# Fitting a nanobody to a helix and a strand edge

How can one binder satisfy a helix face, the edge of a β-strand and several charged side chains at once? Nonpolar groups favor burial, while polar ones need compensation for the water they give up. This site on UPF0235 protein SAMN06264365_102498, from Actinomycetota, presents both kinds.

Target sequence, possibly a single domain: MARREVPSGVSVPVRVRPGAGRTRVGGRYAGPRGPALIVAVGAPAVDGKATEAVRRALADALGVRPAEVALRIGATSRDKVFTVDAPAADLEPILARLLGA

Starting nanobody: QVQLQESGGGLVQPGGSLRLSCAASGFTLGNYSGSWVRQAPGEGREWVSYISSDGSKTYYADSVKGRFTIARDNVKNTLYLLMDSLKSDDTAVYYCARLSSYKDSDGYYWYFDVWGQGTQVTVSS

Predicted complex (target, then binder):
Amino acid sequence: MARREVPSGVSVPVRVRPGAGRTRVGGRYAGPRGPALIVAVGAPAVDGKATEAVRRALADALGVRPAEVALRIGATSRDKVFTVDAPAADLEPILARLLGA
Amino acid sequence: QVQLQESGGGLVQPGGSLRLSCAASGFTLGNYSGSWVRQAPGEGREWVSYISSDGSKTYYADSVKGRFTIARDNVKNTLYLLMDSLKSDDTAVYYCARLSSYKDSDGYYWYFDVWGQGTQVTVSS
Repeated sequence: MARREVPSGVSVPVRVRPGAGRTRVGGRYAGPRGPALIVAVGAPAVDGKATEAVRRALADALGVRPAEVALRIGATSRDKVFTVDAPAADLEPILARLLGA
Repeated sequence: QVQLQESGGGLVQPGGSLRLSCAASGFTLGNYSGSWVRQAPGEGREWVSYISSDGSKTYYADSVKGRFTIARDNVKNTLYLLMDSLKSDDTAVYYCARLSSYKDSDGYYWYFDVWGQGTQVTVSS
């Protein structure tokens, strides 16, 4: 049988706010590359610690496992892009909620 | 040319009801999901509700669950927000918004690309 076609990953531009008092995912930041989802994490913006915290916070907010979320762009930047390996139709309403906050 | 226009806002007492409408022109609303977003004076935006393009899936913010109902009429090219049991905390400008997607070499992206002008809802005694 033909194998299932592998879809393109869903790209989620993110603006990281490190050193936050609590983890929060929601809201949009008007960045130089367009709208980005705001992700606040307690981890400092050093040595990739914020990146890992953001990846896990994003996975939790989207209802996917961390293994399904990967950093694509912005390893040393507060402006990051993650890919999410999940059906676009499942993510759309969640992203509408998070981006509209 | 592409436009969303809200109507139906107004002054209402606590416990009252309103129905907001969002008329689309220049595009077929049925090809898109829709959302309502509100903004109280001096506050950030708060997403209120989502409805899928065919109307089969609806979602609500916890602050409005059980009181608000999102609906669509794709023949009339219109979204609705039915608001019951209104509270003073519901006072805000209400916007409808079209969620678009696009694809580039890195994958799919979503963002709200068309916004209405907003309609004021004021809940006070």

All structures and binding effects here are computed rather than measured. Numbering is sequential along each chain, with no antibody scheme. Each trial mutates the reference, the best design so far, which changes only where stated.

## 1. Y108W

In the binder's CDR3 loop, Tyr108 forms backbone-to-backbone hydrogen bonds with target Gly9 and Ser11. Does Y108W bind more or less avidly than the reference?

Prediction: About equally avidly.

Tryptophan keeps the bond to target Ser11, loses the one to Gly9 and reaches Ala88, possibly an even trade.

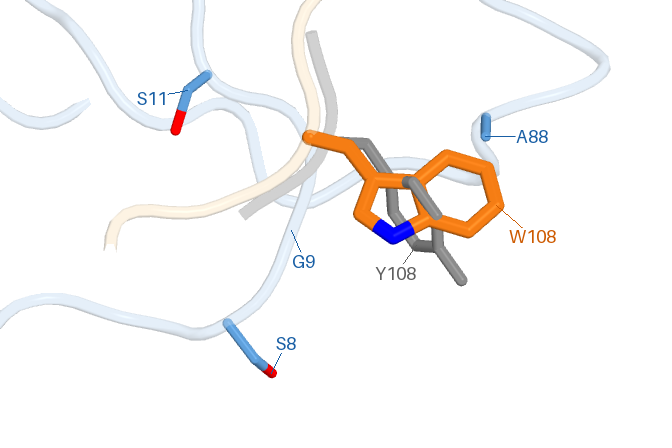
Y108W near target Ser8, Gly9, Ser11 and Ala88, with the old side chain gray, the new one orange and target residues blue. These views use one predicted model apiece and draw its polar contacts as dashes; the text goes by what most predictions agree on, which may be fewer bonds.

## 2. Y108P+F112Q

Binder Tyr108 pairs with the target backbone, while Phe112 covers target Ala96, Leu99 and Gly100. Imagine replacing both: how would affinity compare?

Prediction: Lower than the reference.

The variant has no reliable pose. Proline lacks a backbone NH and glutamine is polar, so either could disrupt those contacts.

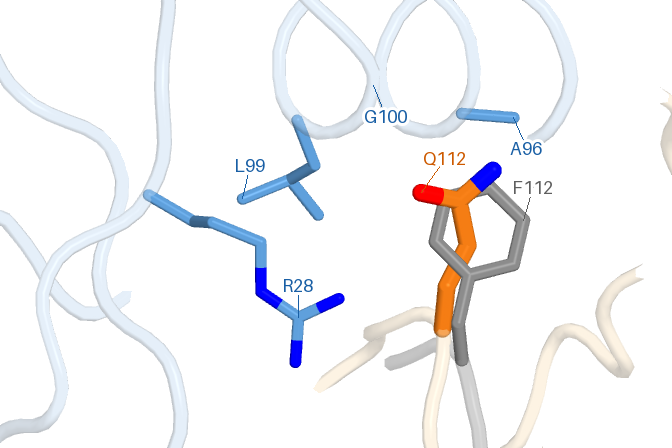
F112Q beside target Arg28, Ala96, Leu99 and Gly100.

## 3. L99I+Y108P

Binder Leu99 rests against target Glu92 and Ala96, and Tyr108 bonds to target Gly9 and Ser11. Does L99I+Y108P strengthen binding?

Prediction: No, binding weakens greatly.

Placement is uncertain. Proline is again a suspect, though isoleucine's branch near the backbone may also fit poorly.

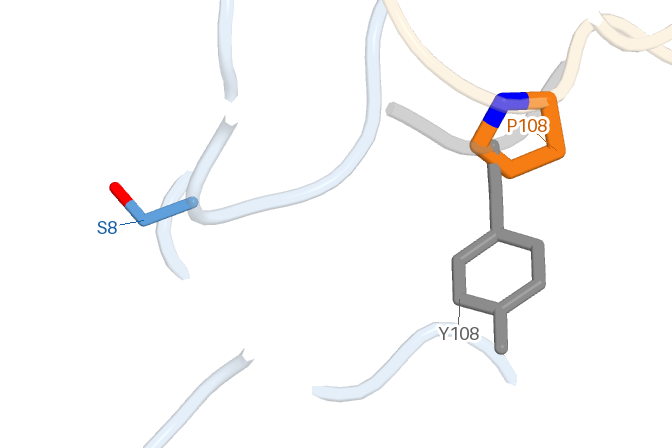
Y108P beside target Ser8.

## 4. L99K+D106T

Binder Leu99 touches the helix, while Asp106 makes a salt bridge with target Arg72 and a backbone hydrogen bond to Ser11. Is L99K+D106T more or less avid?

Prediction: Much less avid.

No dependable pose emerges. Burying lysine's charge or losing the salt bridge could contribute.

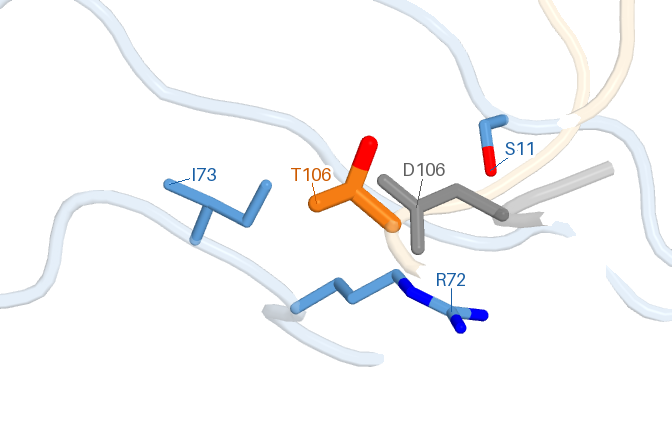
D106T near target Ser11, Arg72 and Ile73.

## 5. D106E+Y109L

Binder Asp106 pairs with target Arg72, and Tyr109 lies against target Ser11 and Pro13. How would affinity compare with D106E+Y109L?

Prediction: It is lower.

The new contacts are uncertain. The negative charge survives, so glutamate's extra length or the missing aromatic ring may be responsible.

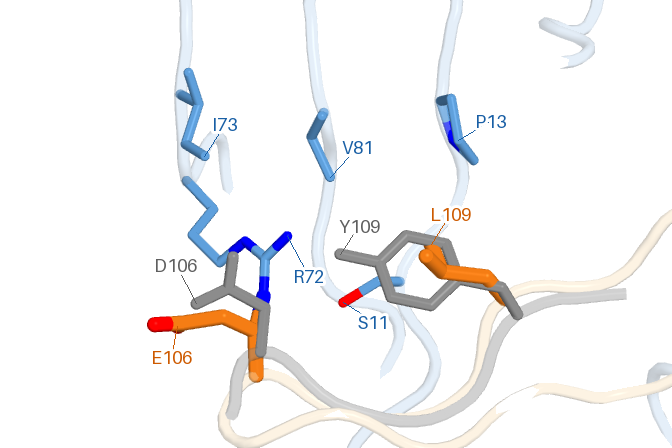
D106E+Y109L among target Ser11, Pro13, Arg72, Ile73 and Val81.

## 6. Y111T

Binder Tyr111 leans on target Pro35. Does Y111T bring stronger binding?

Prediction: No, binding roughly matches the reference.

Threonine still touches that proline, suggesting the contact does not require a large ring.

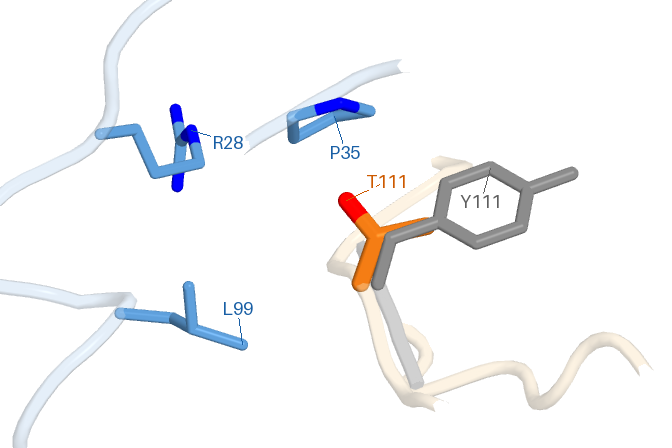
Y111T near target Arg28, Pro35 and Leu99.

## 7. S33N+Y50M

Binder Ser33, in CDR1, grazes target Glu92. Tyr50, in CDR2, hydrogen-bonds to that glutamate and covers target Pro93 and Ala96. Does S33N+Y50M bind more or less avidly?

Prediction: Far less avidly.

The binder cannot be placed reliably. Methionine may poorly replace a flat ring, or asparagine may crowd the glutamate.

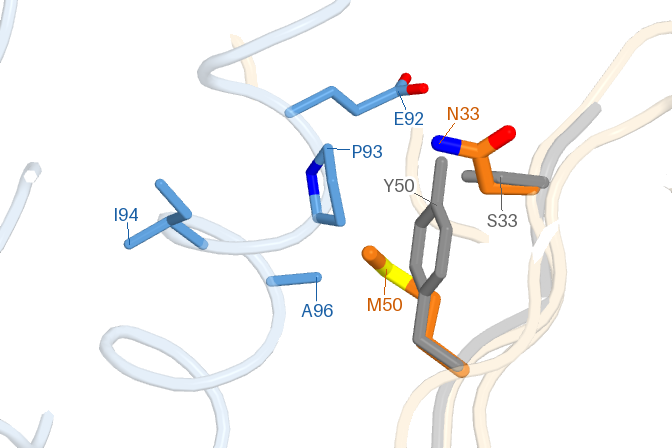
S33N+Y50M overlaid on the earlier pose, with target Glu92, Pro93, Ile94 and Ala96.

## 8. L99Q

Binder Leu99 sits against target Glu92 and Ala96. With L99Q as the only difference, how would affinity compare?

Prediction: Far lower than the reference.

There is no trustworthy pose, but this mutation isolates the position. Glutamine is close to leucine in size, so its polarity is the likely problem.

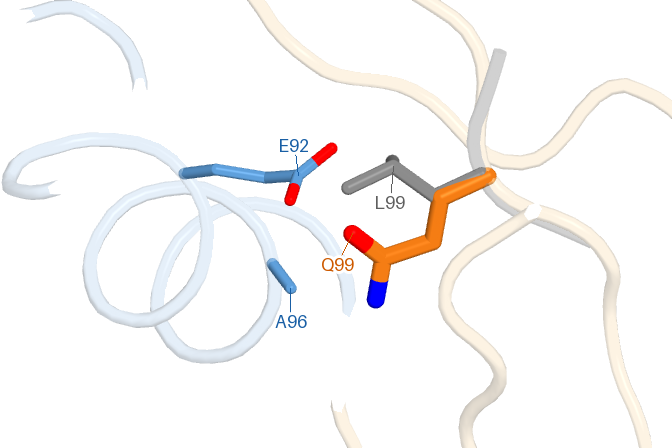
L99Q overlaid on the earlier pose, with target Glu92 and Ala96.

## 9. D106Y

Binder Asp106 holds target Arg72 in a salt bridge and makes a backbone bond to Ser11. Does D106Y strengthen binding?

Prediction: Yes, binding is stronger, and D106Y joins the reference.

Tyrosine keeps the backbone bond and meets target Ile73, while binder Ser33 gains a hydrogen bond to target Glu92. The added nonpolar contact may outweigh a salt bridge that competes with water.

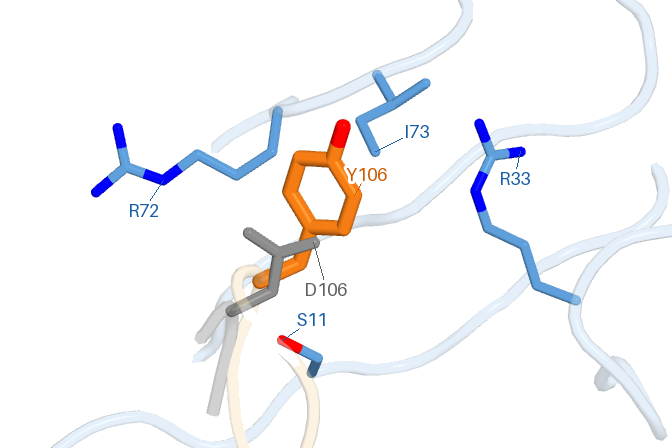
D106Y near target Ser11, Arg33, Arg72 and Ile73.

## 10. Y50V+L99G

Binder Tyr50 and Leu99 both contact target Glu92 and Ala96, and the tyrosine also covers Pro93. Is Y50V+L99G more or less avid?

Prediction: Less avid.

The pose is unresolved. Shrinking both side chains probably leaves the helix poorly covered.

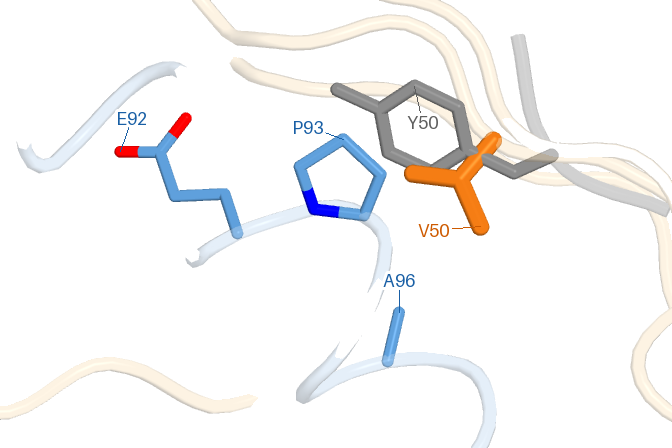
Y50V beside target Glu92, Pro93 and Ala96.

## 11. W110F+Y111L

Binder Trp110 nestles among target Val10, Ala88, Glu92 and Leu95, hydrogen-bonding to the glutamate. Neighboring Tyr111 touches target Pro35. What would W110F+Y111L do to affinity?

Prediction: Affinity rises, and both mutations carry forward.

Both new side chains keep their packing partners, although the hydrogen bond disappears. The smaller phenylalanine may fit better, but this trial cannot divide the credit.

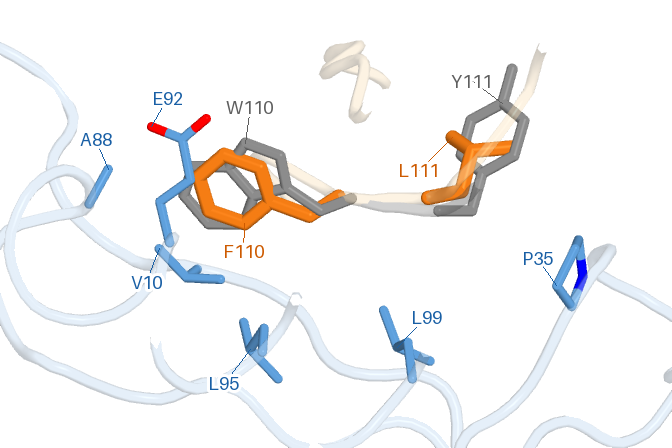
W110F+Y111L among target Val10, Pro35, Ala88, Glu92, Leu95 and Leu99.

## 12. Y59W+F110N

Binder Tyr59 rests on target Pro93, and Phe110 contacts target Val10, Ala88, Glu92 and Leu95. Does Y59W+F110N tighten binding?

Prediction: No, binding is much weaker.

No convincing arrangement appears. Small, polar asparagine likely suits this largely nonpolar patch badly, though tryptophan's bulk could also interfere.

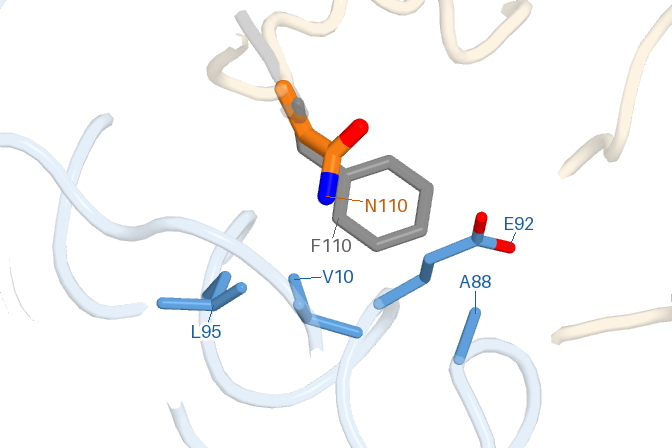
F110N among target Val10, Ala88, Glu92 and Leu95.

## 13. G34M+L111Y

Binder Gly34, in CDR1, has no consistent target contact, while Leu111 touches target Pro35. Does G34M+L111Y bind more or less avidly?

Prediction: Far more avidly, making this the reference.

Methionine makes no lasting target contact either, and the restored tyrosine still meets the proline. Elsewhere, binder Tyr106 reaches target Thr83, binder Tyr109 hydrogen-bonds to target Arg72, and binder Ser33 loses its bond to target Glu92. Local contacts do not explain the gain. Methionine might support the loops from within, but neither mutation is tested alone.

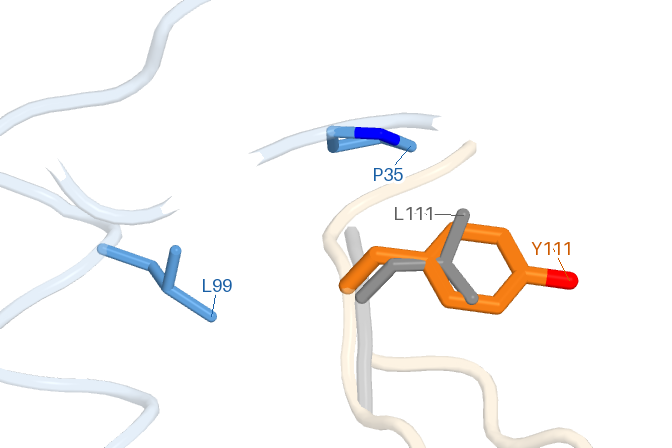
L111Y beside target Pro35 and Leu99.

## 14. Y106S

Binder Tyr106 now lies against target Arg72 and Thr83. Picture serine there: how would affinity compare?

Prediction: Lower than the reference.

Serine touches and hydrogen-bonds to target Arg72 and makes a backbone bond to Ser11, but misses Thr83. The ring's broad surface seems worth more than these polar contacts.

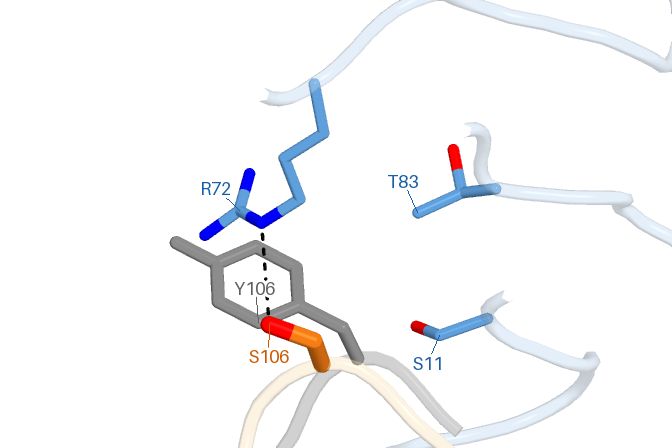
Y106S near target Ser11, Arg72 and Thr83.

## 15. L99S+Y108L

Binder Leu99 covers target Glu92 and Ala96, while Tyr108 bonds to target Gly9 and Ser11 and now touches Ala88. Does L99S+Y108L strengthen binding?

Prediction: No, binding weakens sharply.

Binder Leu108 keeps the backbone bonds but loses target Ala88, and binder Ser99 only brushes target Glu92. Binder Tyr106 shifts from target Thr83 to Ile73. Lost helix packing is a plausible cause, consistent with L99Q.

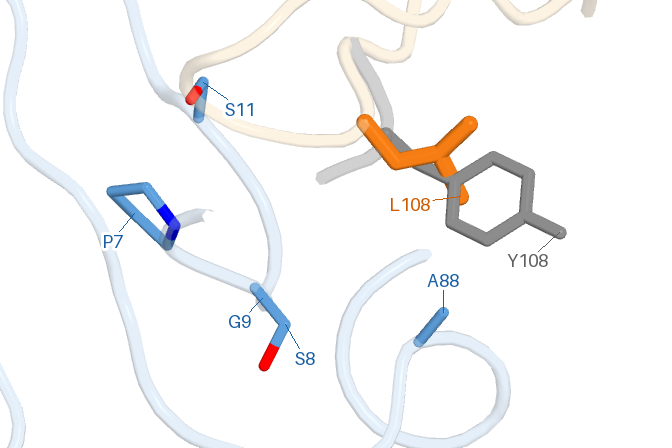
Y108L near target Pro7, Ser8, Gly9, Ser11 and Ala88.

## 16. Y50F+Y109Q

Alongside their packing contacts, binder Tyr50 and Tyr109 hydrogen-bond to target Glu92 and Arg72, respectively. Is Y50F+Y109Q more or less avid?

Prediction: About equally avid.

Those bonds vanish but the packing stays. Binder Ser33 and Asp104 gain hydrogen bonds to target Glu92 and Ser11, respectively, so the lost bonds may be dispensable or compensated.

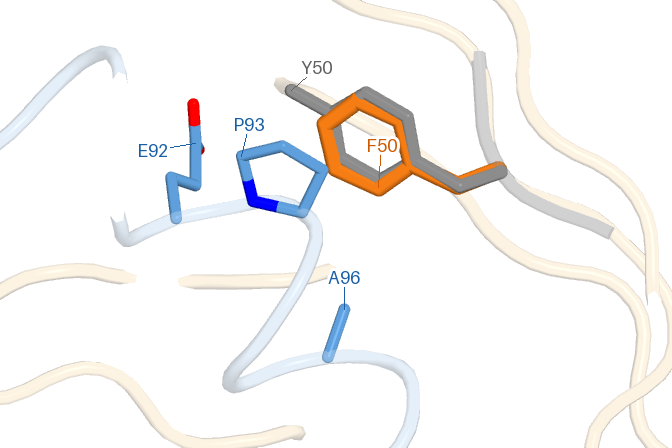
Y50F beside target Glu92, Pro93 and Ala96.

## 17. Y106S+F110W

Binder Tyr106 contacts target Arg72 and Thr83, and Phe110 occupies the patch around target Val10 and Leu95. How would affinity compare with Y106S+F110W?

Prediction: It is far lower.

Serine makes backbone bonds to target Ser11 and Arg72, and tryptophan regains its bond to target Glu92. The drop exceeds that of Y106S alone, suggesting phenylalanine fits better, at least in this background.

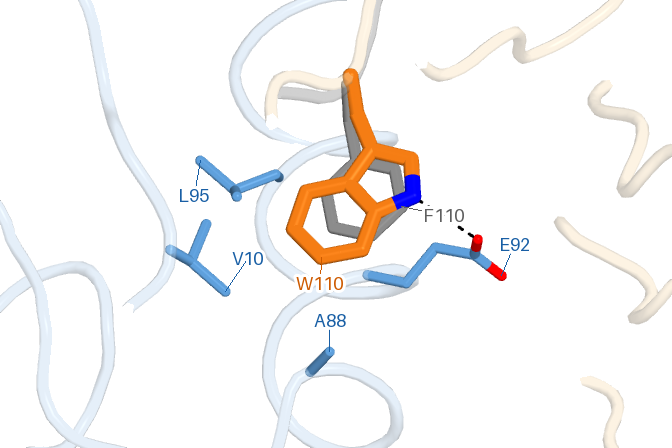
F110W among target Val10, Ala88, Glu92 and Leu95.

## 18. Y108F+F112S

Binder Tyr108 engages target Gly9, Ser11 and Ala88, while Phe112 covers target Ala96 and Leu99. Does Y108F+F112S bring stronger binding?

Prediction: No, much weaker binding results.

Binder Phe108 keeps only the bond to target Ser11. Serine trades helix packing for a hydrogen bond to the backbone of target Ala101, and binder Tyr50, Tyr106 and Tyr109 each lose a contact. Uncovering the helix is a likely cost, though the mutations are not separated.

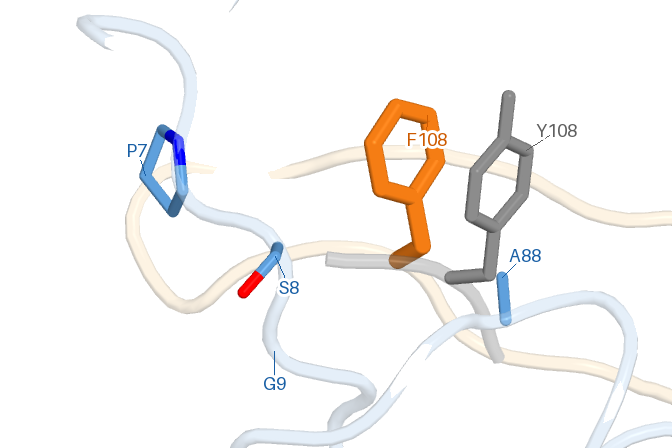
Y108F near target Pro7, Ser8, Gly9 and Ala88.

## 19. Y108W+Y111M

Binder Tyr108 pairs with the target backbone and touches target Ala88, while Tyr111 meets target Pro35. Imagine Y108W+Y111M: how would affinity compare?

Prediction: Lower than the reference.

Tryptophan keeps the backbone bonds but exchanges target Ala88 for Pro7, and methionine retains target Pro35. Binder Leu99 loses target Ala96, and binder Tyr109 loses its bond to target Arg72. Both mutated positions tolerate a change in the starting design, so these indirect losses may matter.

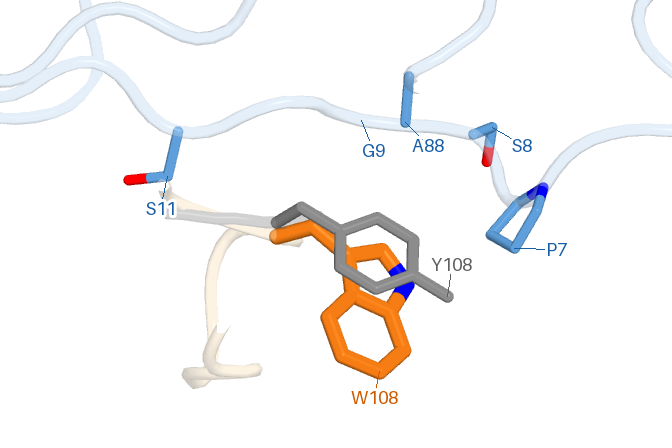
Y108W near target Pro7, Ser8, Gly9, Ser11 and Ala88.

## What this target wants

The best design comes from trial 13 and carries G34M+D106Y+W110F. It has a confidently modelled interface and is predicted to bind far better than the start.

Final sequence: QVQLQESGGGLVQPGGSLRLSCAASGFTLGNYSMSWVRQAPGEGREWVSYISSDGSKTYYADSVKGRFTIARDNVKNTLYLLMDSLKSDDTAVYYCARLSSYKDSYGYYFYFDVWGQGTQVTVSS

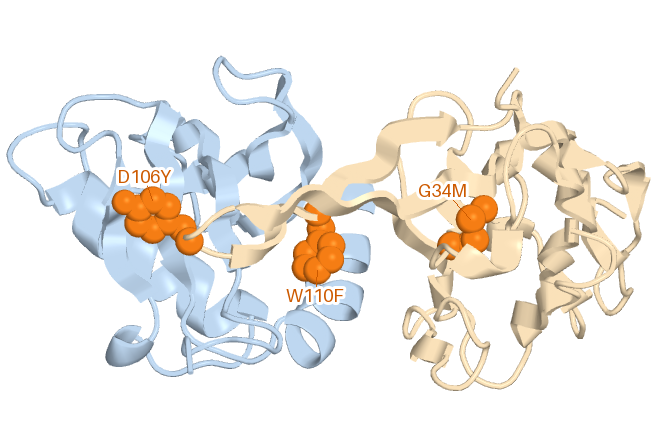
The final complex, with the target pale blue, the binder pale orange and side chains that differ from the start as orange spheres.

The predictions favor nonpolar cover for the target helix: leucine at binder position 99, phenylalanine at 110 and 112, and an aromatic ring at 50. Of these, only Leu99 is tested by a lone mutation.

Along the strands, they favor tyrosine at binder position 106, against target Arg72 and Thr83, and a backbone at 108 that can pair with target Gly9 and Ser11. Several side chains at binder position 111 reach target Pro35, but Tyr111 together with Met34 fares best.

The predictions argue against small or polar residues at binder positions 99, 110 and 112, and probably against proline at 108. Above all, they discourage giving up close packing for an extra hydrogen bond.